# Side-chain edits at the interface of an antibody Fv and a bacterial lipoyl-binding domain

Target, a bacterial lipoyl-binding domain-containing protein: MAEIINMPRLSDTMEEGTLAKWFKKVGDSVKEGEILAEIETDKATMEFESFHDGVLLHIGIDEGSTAPVDSIIAVIGSKGEDISSIIKVVV

Starting Fv: VH: QVQLVQSGAEVKKPGSSVKVSCKASGGTSTKLAISWVRQAPGQGLEWMGGIFPVYNTINYAQKFQGRVTITADESTSTAYMELSSLRSEDTAVYYCARLMLYQSTIIMSVWGQGTTVTVSS VL: QSVLTQPPSVSEAPRQRVTISCSGSSSKVEGWYINWYQQLPGKAPKLLIYYNDRRASGVSDRFSGSKSGTSASLAISGLQSEDEADYYCAAFDIDLIVFVFGGGTQLTVL

The two are predicted to dock like this:
């Protein structure tokens, strides 16, 4: 049900990425194709969009912060969905 | 939902060029990420190249390097694919497809309707 | 010349199950994520499965994908006549920034 969104690896040398800007907050509805955030890379600022309709349940990295590749950066799911087993390690 | 609408069918002579357009609508992205794929009659899908904003690059399949040019007009959300020095074997349906980042990979999520290009004397 | 190899055709009776294979010829395929596209006669391809085993929006749960090592498979259960189509596996090679398609498989429902 819940979809975990990870910091993508965008090049073979990338070990971490920077979250440049969030356009959504925890609790916001999201639509498929809607831009959630901007991630900054050494090449360009990329737009990160949702693959699904849902609710933004968790943000794993603050705006302006850097996190390793594969870190949880967001969780999208149904309103009120219990994601405690997903996020206990990240916080 | 993102939709892609392509320009209409073309009939071309050998040695000429064709430019196919692909207009994106229905999304909130400010960056145009588009791939081009062709399909000759009775044949499979063949990737030609694409615009990859996430890598700040436009890349081409080796087979088409030097003959294909892919461009974008962000103000109109329209991508273009131009194939030069046309030959009869370039007769095909040309598709555009929307590229989306998912985890650490790129996916062709939504496809245009296709543009038939016929190259004949 | 494709790194991804599919059988040219498969057939199966209505209401049965069929699988379509996608075999990688390079060890690089172990790290790839396989997508599957359905192309109905005369239509554009449509995304069915992405990221090896995730169904695209609106795709029936009769379709499922899997991958083990360099081999991927699309399974279609409860076959219906409208499933007659060409099916393509594909992947993105992040190192070269290119897409790779399998040769396609024509499914016939007898």
């Amino acid at each position: 049900m819940a979809e975990i969104i990870n910091m993508p690896r965008l090049s073979d040398t990338m070990e971490e990425g920077t979250l440049a800007k969030w356009f959504k907050k925890v609790g916001d509805s999201v639509k498929e194709g809607e831009i959630l955030a901007e991630i900054e890379t050494d090449k360009a600022t990329m737009e990160f969009e949702s693959f699904h309709d849902g609710v933004l349940l968790h943000i794993g990295i603050d705006e302006g912060s850097t996190a390793p590749v594969d870190s949880i950066i967001a969780v999208i799911g149904s309103k009120g969905e219990d994601i405690s087993s997903i996020i206990k390690v990240v916080v | 939902q993102v939709q892609l609408v392509q320009s209409g069918a073309e009939v071309k002579k050998p040695g000429s060029s064709v430019k196919v357009s692909c207009k994106a609508s229905g999304g909130t992205s400010t960056k145009l990420a588009i791939s081009w794929v062709r399909q000759a009659p009775g044949q499979g899908l063949e990737w030609m190249g694409g615009i990859f904003p996430v890598y700040n690059t436009i890349n081409y399949a080796q087979k088409f390097q030097g003959r294909v040019t892919i461009t974008a007009d962000e103000s109109t959300s329209t991508a273009y694919m131009e194939l030069s020095s046309l030959r009869s074997e370039d007769t095909a349906v040309y598709y555009c497809a929307r590229l989306m980042l998912y985890q650490s990979t790129i996916i062709m999520s939504v496809w245009g309707q296709g543009t038939t290009v016929t190259v004949s004397s | 010349q494709s790194v991804l190899t599919q059988p040219p055709s498969v057939s199966e009776a209505p209401r049965q199950r069929v699988t379509i294979s996608c075999s990688g010829s390079s060890s690089k395929v172990e790290g790839w994520y396989i997508n599957w596209y359905q192309q109905l006669p005369g239509k554009a391809p449509k995304l069915l499965i992405y990221y090896n085993d995730r169904r695209a929006s609106g795709v029936s749960d009769r379709f499922s994908g899997s991958k083990s090592g360099t081999s991927a498979s699309l399974a279609i259960s409860g076959l219906q006549s409208e499933d007659e189509a060409d099916y393509y596996c594909a992947a993105f090679d992040i190192d070269l920034i290119v897409f790779v398609f399998g040769g396609g498989t024509q499914l016939t429902v007898l």

Binder residues carry the prefix HC (heavy chain) or LC (light chain), and numbering is sequential along each chain. All structures and binding outcomes described here were predicted by computation, and none was measured.

The site combined the acidic target residues E3, E32, E47 and E49 with nonpolar surfaces around F51 and around P8, L10 and M46. In the starting model, CDR-H1 lay along target I35 and E47, CDR-H2 met target L10 and M46, and CDR-H3 reached both nonpolar surfaces. Each candidate was made from, and compared with, the best design so far, termed the incumbent.

## CDR-H1 and the edges of the site

In the presence of HC T30→P/LC Y50→F, predicted binding was diminished. HC T30 had hydrogen-bonded to target E47 through both backbone and side chain, while LC Y50 had rested on target F51 and hydrogen-bonded to H52. Proline lacks an amide hydrogen and both edits remove a hydroxyl, so lost hydrogen bonds were a plausible cause, but the candidate could not be placed reliably on the target.

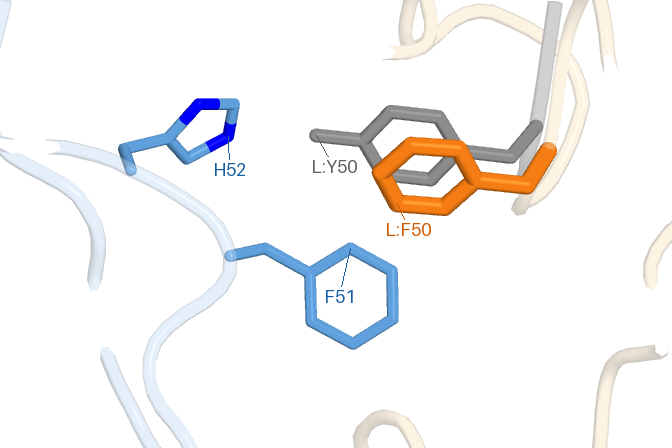
LC Y50→F near target F51 and H52, with the old side chain in gray, the new one in orange and target residues in blue. Only one of the repeated predictions is pictured each time, with dashes for its possible hydrogen bonds; the text follows the consensus of the predictions, so the two can differ.

Modelling of HC S29→L/LC S57→M indicated impaired binding. HC S29 had touched target I35 and hydrogen-bonded to E47, and LC S57 had hydrogen-bonded to target E32. Neither nonpolar replacement can donate such a bond, although the modelled complex was too uncertain to show which edit mattered.

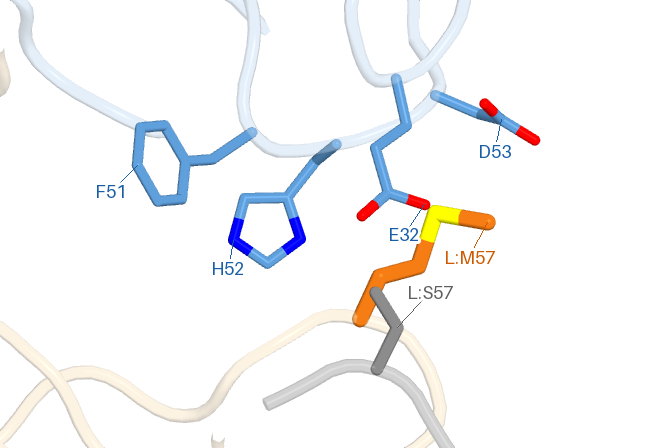
LC S57→M with target E32, F51, H52 and D53.

Between the incumbent and the HC S29→W/HC Y102→F candidate, neither was predicted to bind better. HC W29 kept the contact with target I35 without the bond to E47. HC F102 still lay against target E3 but lost the hydrogen bond to it and the packing on F51. Elsewhere, LC S57 released target E32, while a new backbone hydrogen bond between HC T28 and target G33 may have offset the losses.

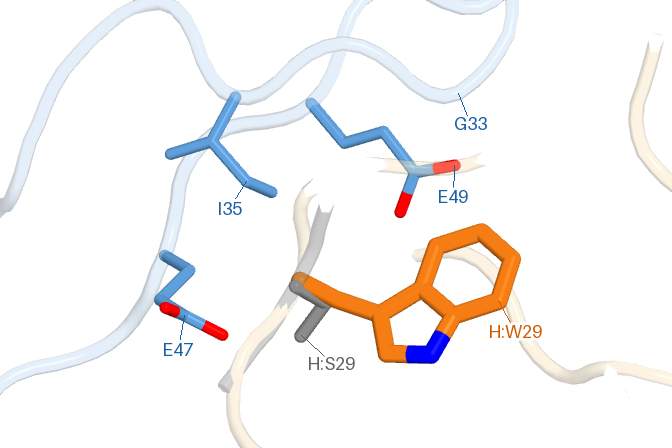
HC S29→W with target G33, I35, E47 and E49.

The binder bearing HC T30→Y/HC P53→L was predicted to perform much like the incumbent. HC Y30 gave up the bonds to target E47 and found no stable partner, and HC position 53 traded a marginal contact with target A44 for one with M46. Hydrogen bonds from HC T28 to target I35 and from LC S57 to target E32 also disappeared. The contacts did not explain why these losses were tolerated.

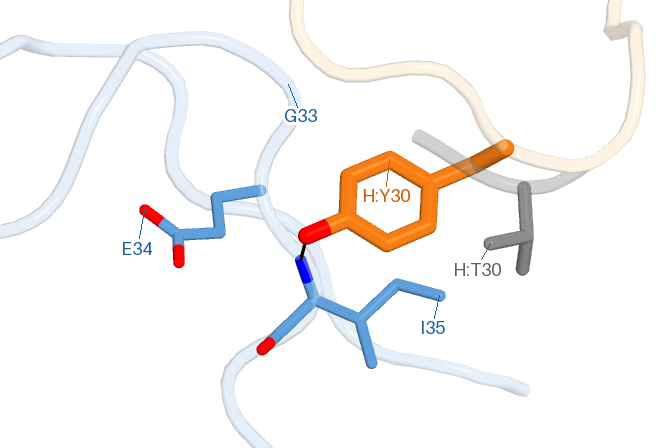
HC T30→Y with target G33, E34 and I35, the old binder superimposed on the new pose.

## CDR-H3 and its surroundings

Modelled in complex with the target, the HC Y55→D/HC L101→F candidate seemed no different as a binder. HC F101 retained the leucine's contacts with target P8, L10 and M46 and also reached F48. HC D55 lay against target A44 instead of L10, and HC V54 lost L10 as well. Packing gained by the larger ring may have balanced packing lost in CDR-H2.

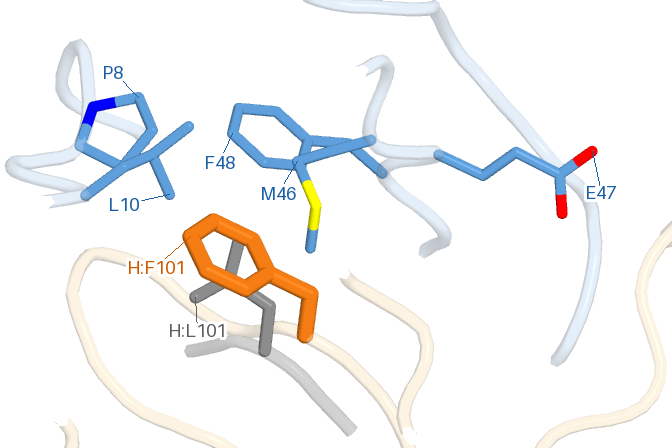
HC L101→F with target P8, L10, M46 and F48.

With HC R98→N/HC Q103→Y present, predicted binding was greatly diminished. HC R98 had formed a salt bridge with target E49, and HC Q103 had hydrogen-bonded to the backbone of target I4 and N6. No dependable pose emerged. Removing a positive charge from an acidic site and replacing a slender amide with a bulky ring could each have contributed.

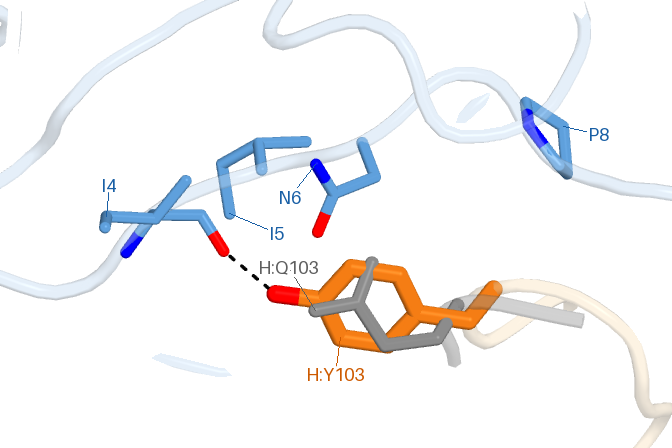
HC Q103→Y with target I4, I5, N6 and P8.

For HC M100→R, the model indicated improved binding, and this candidate replaced the starting design as the incumbent. Methionine had packed against target E49 and F51. Arginine preserved that packing and added salt bridges to target E32 and E49 and a hydrogen bond to the S50 backbone. Its aliphatic stem apparently stood in for methionine while its charged tip engaged the nearby acids, outweighing the lost contacts of HC L101 with target P8 and LC S57 with target E32.

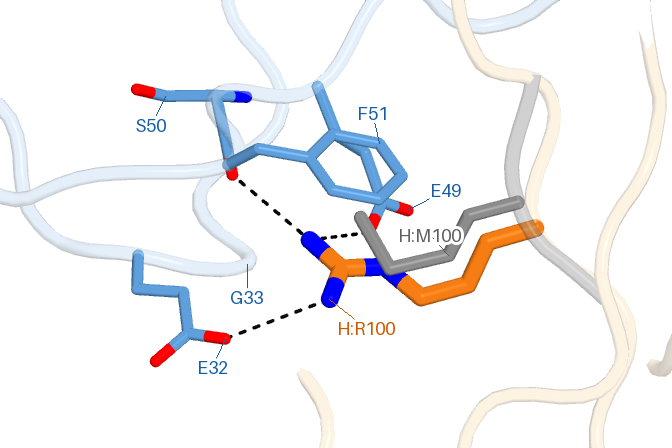
HC M100→R with target E32, E49, S50 and F51.

Of the incumbent and the HC S29→E/HC R100→H candidate, the better predicted binder was the incumbent. HC H100 kept the packing and hydrogen-bonded to target E49, but this shorter, largely neutral residue lost the salt bridges and the S50 bond. HC E29 only grazed the like-charged target E47, to which serine had bonded, and HC T30 also lost a bond there. Both edits plausibly worsened the charge match, despite new packing of HC S109 on target F51.

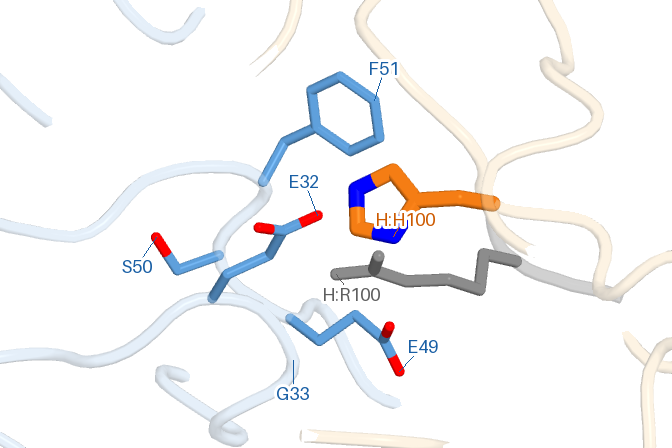
HC R100→H with target E32, E49, S50 and F51.

The candidate carrying HC T30→S/LC R54→K roughly matched the incumbent in predicted binding. HC S30 reproduced threonine's hydrogen bonds to target E47, suggesting that the methyl group was dispensable. LC R54 had formed a salt bridge with target E3 in the incumbent, and lysine failed to maintain it, at no evident cost.

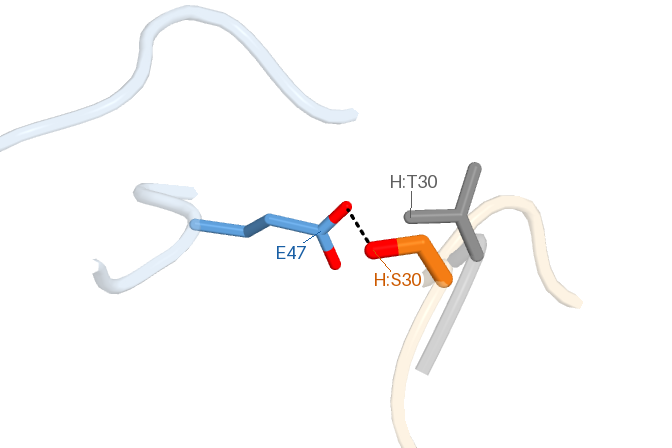
HC T30→S with target E47.

In the modelled complex, the HC R98→H/HC Y102→S candidate seemed a weaker binder. HC H98 lost the salt bridge to target E49 and made no lasting contact. HC S102 still touched target F51 but no longer packed against or bonded to E3. HC L101 regained target P8, which apparently did not compensate for the loosened hold on these glutamates.

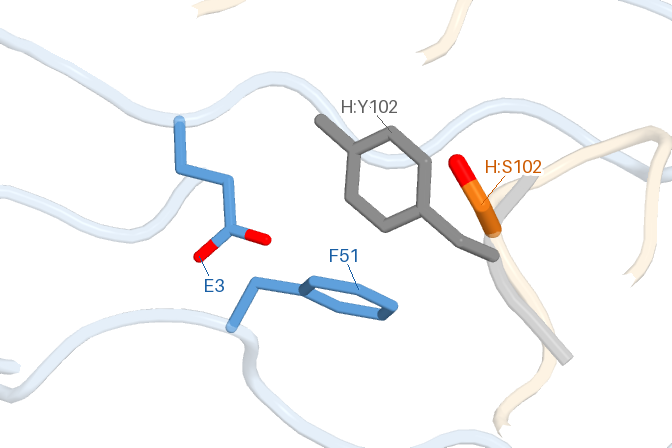
HC Y102→S with target E3 and F51.

## Around target F51, L10 and T45

In the presence of LC Y50→V, predicted binding appeared unaffected, and the tyrosine was retained. Valine at this framework position still packed against target F51, which LC L47 now also contacted. HC R100 gained a bond to the target E49 backbone, and HC L101 reached target P8. An aromatic ring thus seemed unnecessary here, perhaps because a neighbour shared the packing.

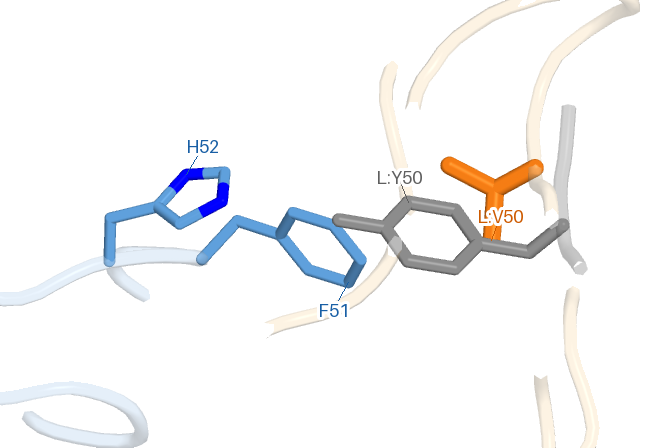
LC Y50→V with target F51 and H52.

Modelling of HC P53→Q/LC I94→Q indicated greatly improved binding, and both edits entered the incumbent. HC P53 had lacked a stable contact, whereas glutamine hydrogen-bonded to the backbone of target T45. LC Q94 exchanged isoleucine's packing on target L10 and S11 for a bond to the R9 backbone. HC L101 regained target P8, and HC Q103 lost its bond to target N6. Glutamine's flexible reach and amide group probably suited the exposed backbone, although neither edit was tested alone.

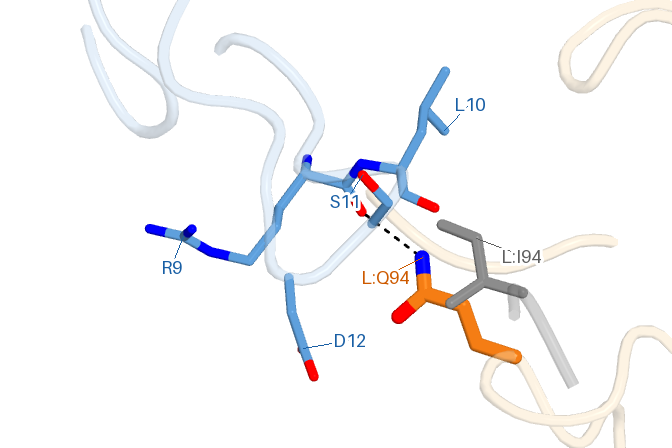
LC I94→Q with target R9, L10, S11 and D12.

Of the incumbent and the HC T28→E/LC R54→K candidate, the better predicted binder was the candidate, and both edits were carried forward. HC T28 had only brushed target I35. Glutamate hydrogen-bonded to the I35 backbone and packed against target E34 despite their like charges. LC K54 lost arginine's by now marginal contact with target E3, while HC L101 recovered target L10 and HC Q103 its bond to target N6. The contacts pointed toward HC E28, but the paired edits could not be separated.

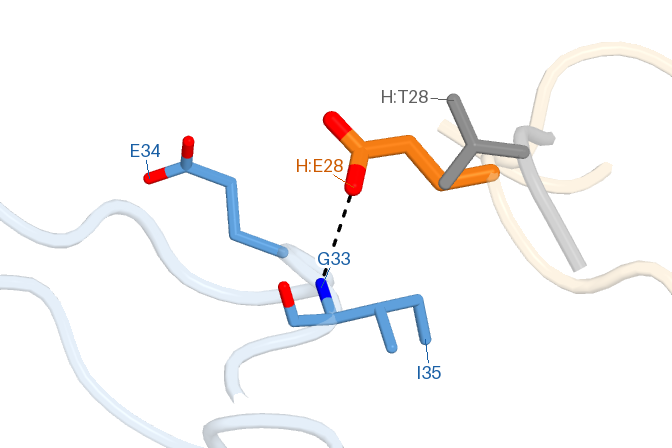
HC T28→E with target G33, E34 and I35.

The binder bearing HC R100→P/HC L101→Q was predicted to underperform the incumbent by a wide margin. HC P100 kept only the packing on target F51, and HC Q101 kept target M46 but lost P8 and L10. CDR-H2 also lost packing on target M46 and L10. New hydrogen bonds from HC Y55 to the target L10 backbone and from LC S57 to target E32 apparently could not replace the salt bridges and nonpolar contacts. Proline may also have distorted the loop.

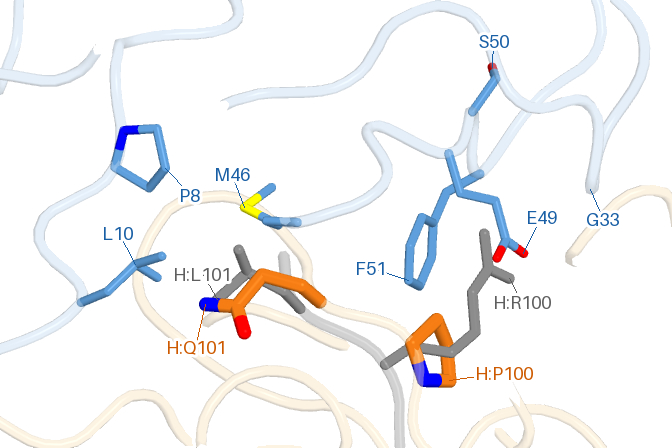
HC R100→P/HC L101→Q with target P8, L10, M46, E49 and F51.

Modelled with the target, the HC L101→F/LC Y50→H candidate seemed a far weaker binder. Both positions kept their partners, target P8, L10 and M46 for HC F101 and target F51 for LC H50. The losses lay elsewhere, as HC T30 and HC K31 disengaged from target E47. HC F101, a valine at LC position 50 and loss of the HC T30 bonds had each been tolerated in other candidates, so the size of this decline remained unexplained.

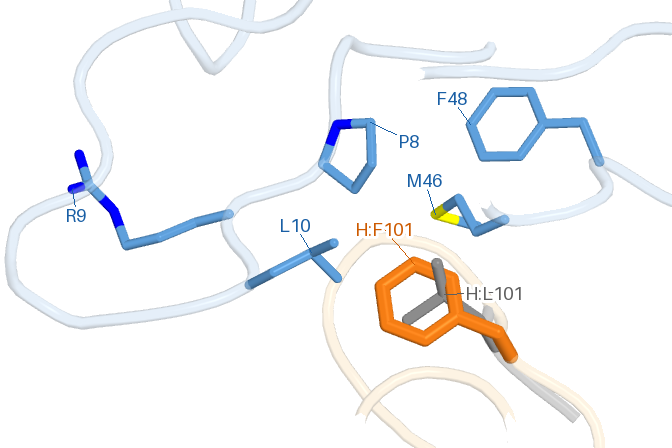
HC L101→F with target P8, R9, L10, M46 and F48.

## CDR-H1 beside target I35

With HC S29→G present, predicted binding was diminished. Glycine lost the hydrogen bond to target E47 and only skimmed that residue and I35. HC V54 and HC L101 both withdrew from target L10, although LC Q94 gained contact with it. Tryptophan had earlier lost the same bond without a net penalty, so glycine may have fared worse because it offered neither bonding nor packing and loosened the loop.

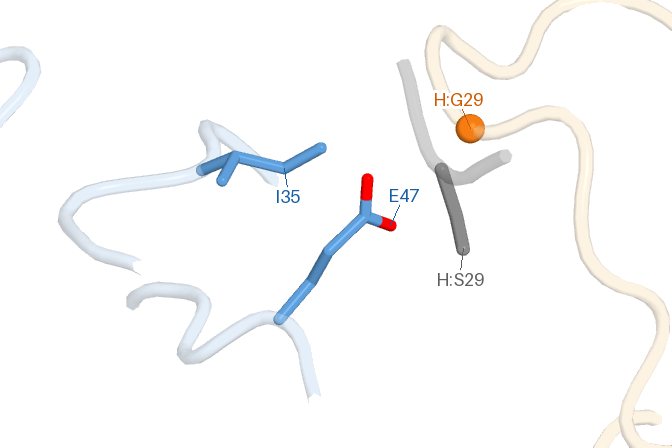
HC S29→G with target I35 and E47.

For HC E28→V, the model indicated impaired binding. Valine packed against target I35 but gave up the bond to its backbone and the contact with E34, and HC V54 and HC L101 again lost target L10. Glutamate's reach and hydrogen bond therefore seemed worth more than relief of its repulsion with target E34.

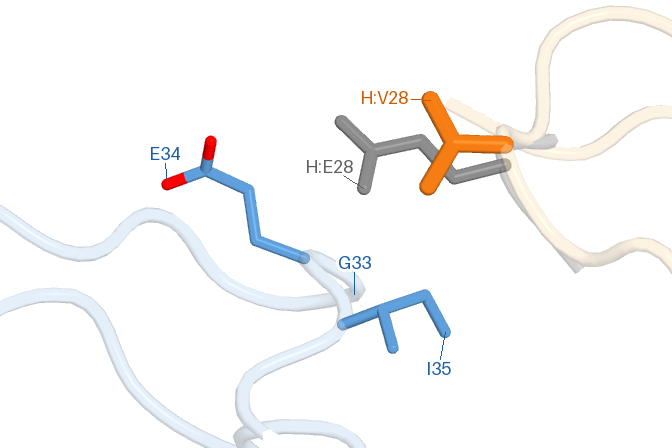
HC E28→V with target G33, E34 and I35.

## The whole interface

The best design carried HC T28→E/HC P53→Q/HC M100→R/LC R54→K/LC I94→Q. It was predicted to bind far better than the starting Fv, with a confidently modelled interface.

Final Fv: VH: QVQLVQSGAEVKKPGSSVKVSCKASGGESTKLAISWVRQAPGQGLEWMGGIFQVYNTINYAQKFQGRVTITADESTSTAYMELSSLRSEDTAVYYCARLRLYQSTIIMSVWGQGTTVTVSS VL: QSVLTQPPSVSEAPRQRVTISCSGSSSKVEGWYINWYQQLPGKAPKLLIYYNDKRASGVSDRFSGSKSGTSASLAISGLQSEDEADYYCAAFDQDLIVFVFGGGTQLTVL

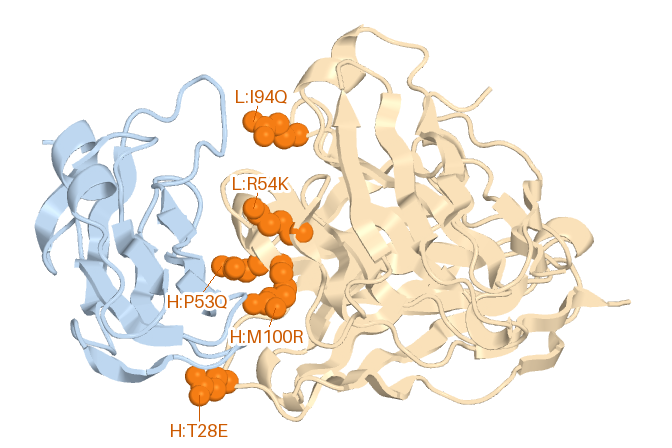
The final complex, with the target in pale blue, the binder in pale orange and side chains that differ from the start as orange spheres.

The predictions favored a CDR-H3 that met target E32 and E49 with long, positive side chains. The clearest case was arginine at HC position 100, which also packed against target F51, supported by HC R98. Beside them, the best design kept nonpolar HC L101 on target P8, L10 and M46, flanked by HC V54 and HC Y55, and aromatic HC Y102 against target E3 and F51.

Around this core, the predictions favored polar side chains long enough to reach the target backbone: glutamine at HC positions 53 and 103 and LC position 94, and glutamate at HC position 28. Small hydroxyl residues at HC positions 29 and 30 suited target E47, although aromatic replacements were tolerated in paired edits.

They disfavored glycine at HC position 29, valine in place of HC E28, and the combination of HC F101 with LC H50. Every candidate that removed HC R98 or HC R100 was also predicted to bind worse, though each carried a second edit.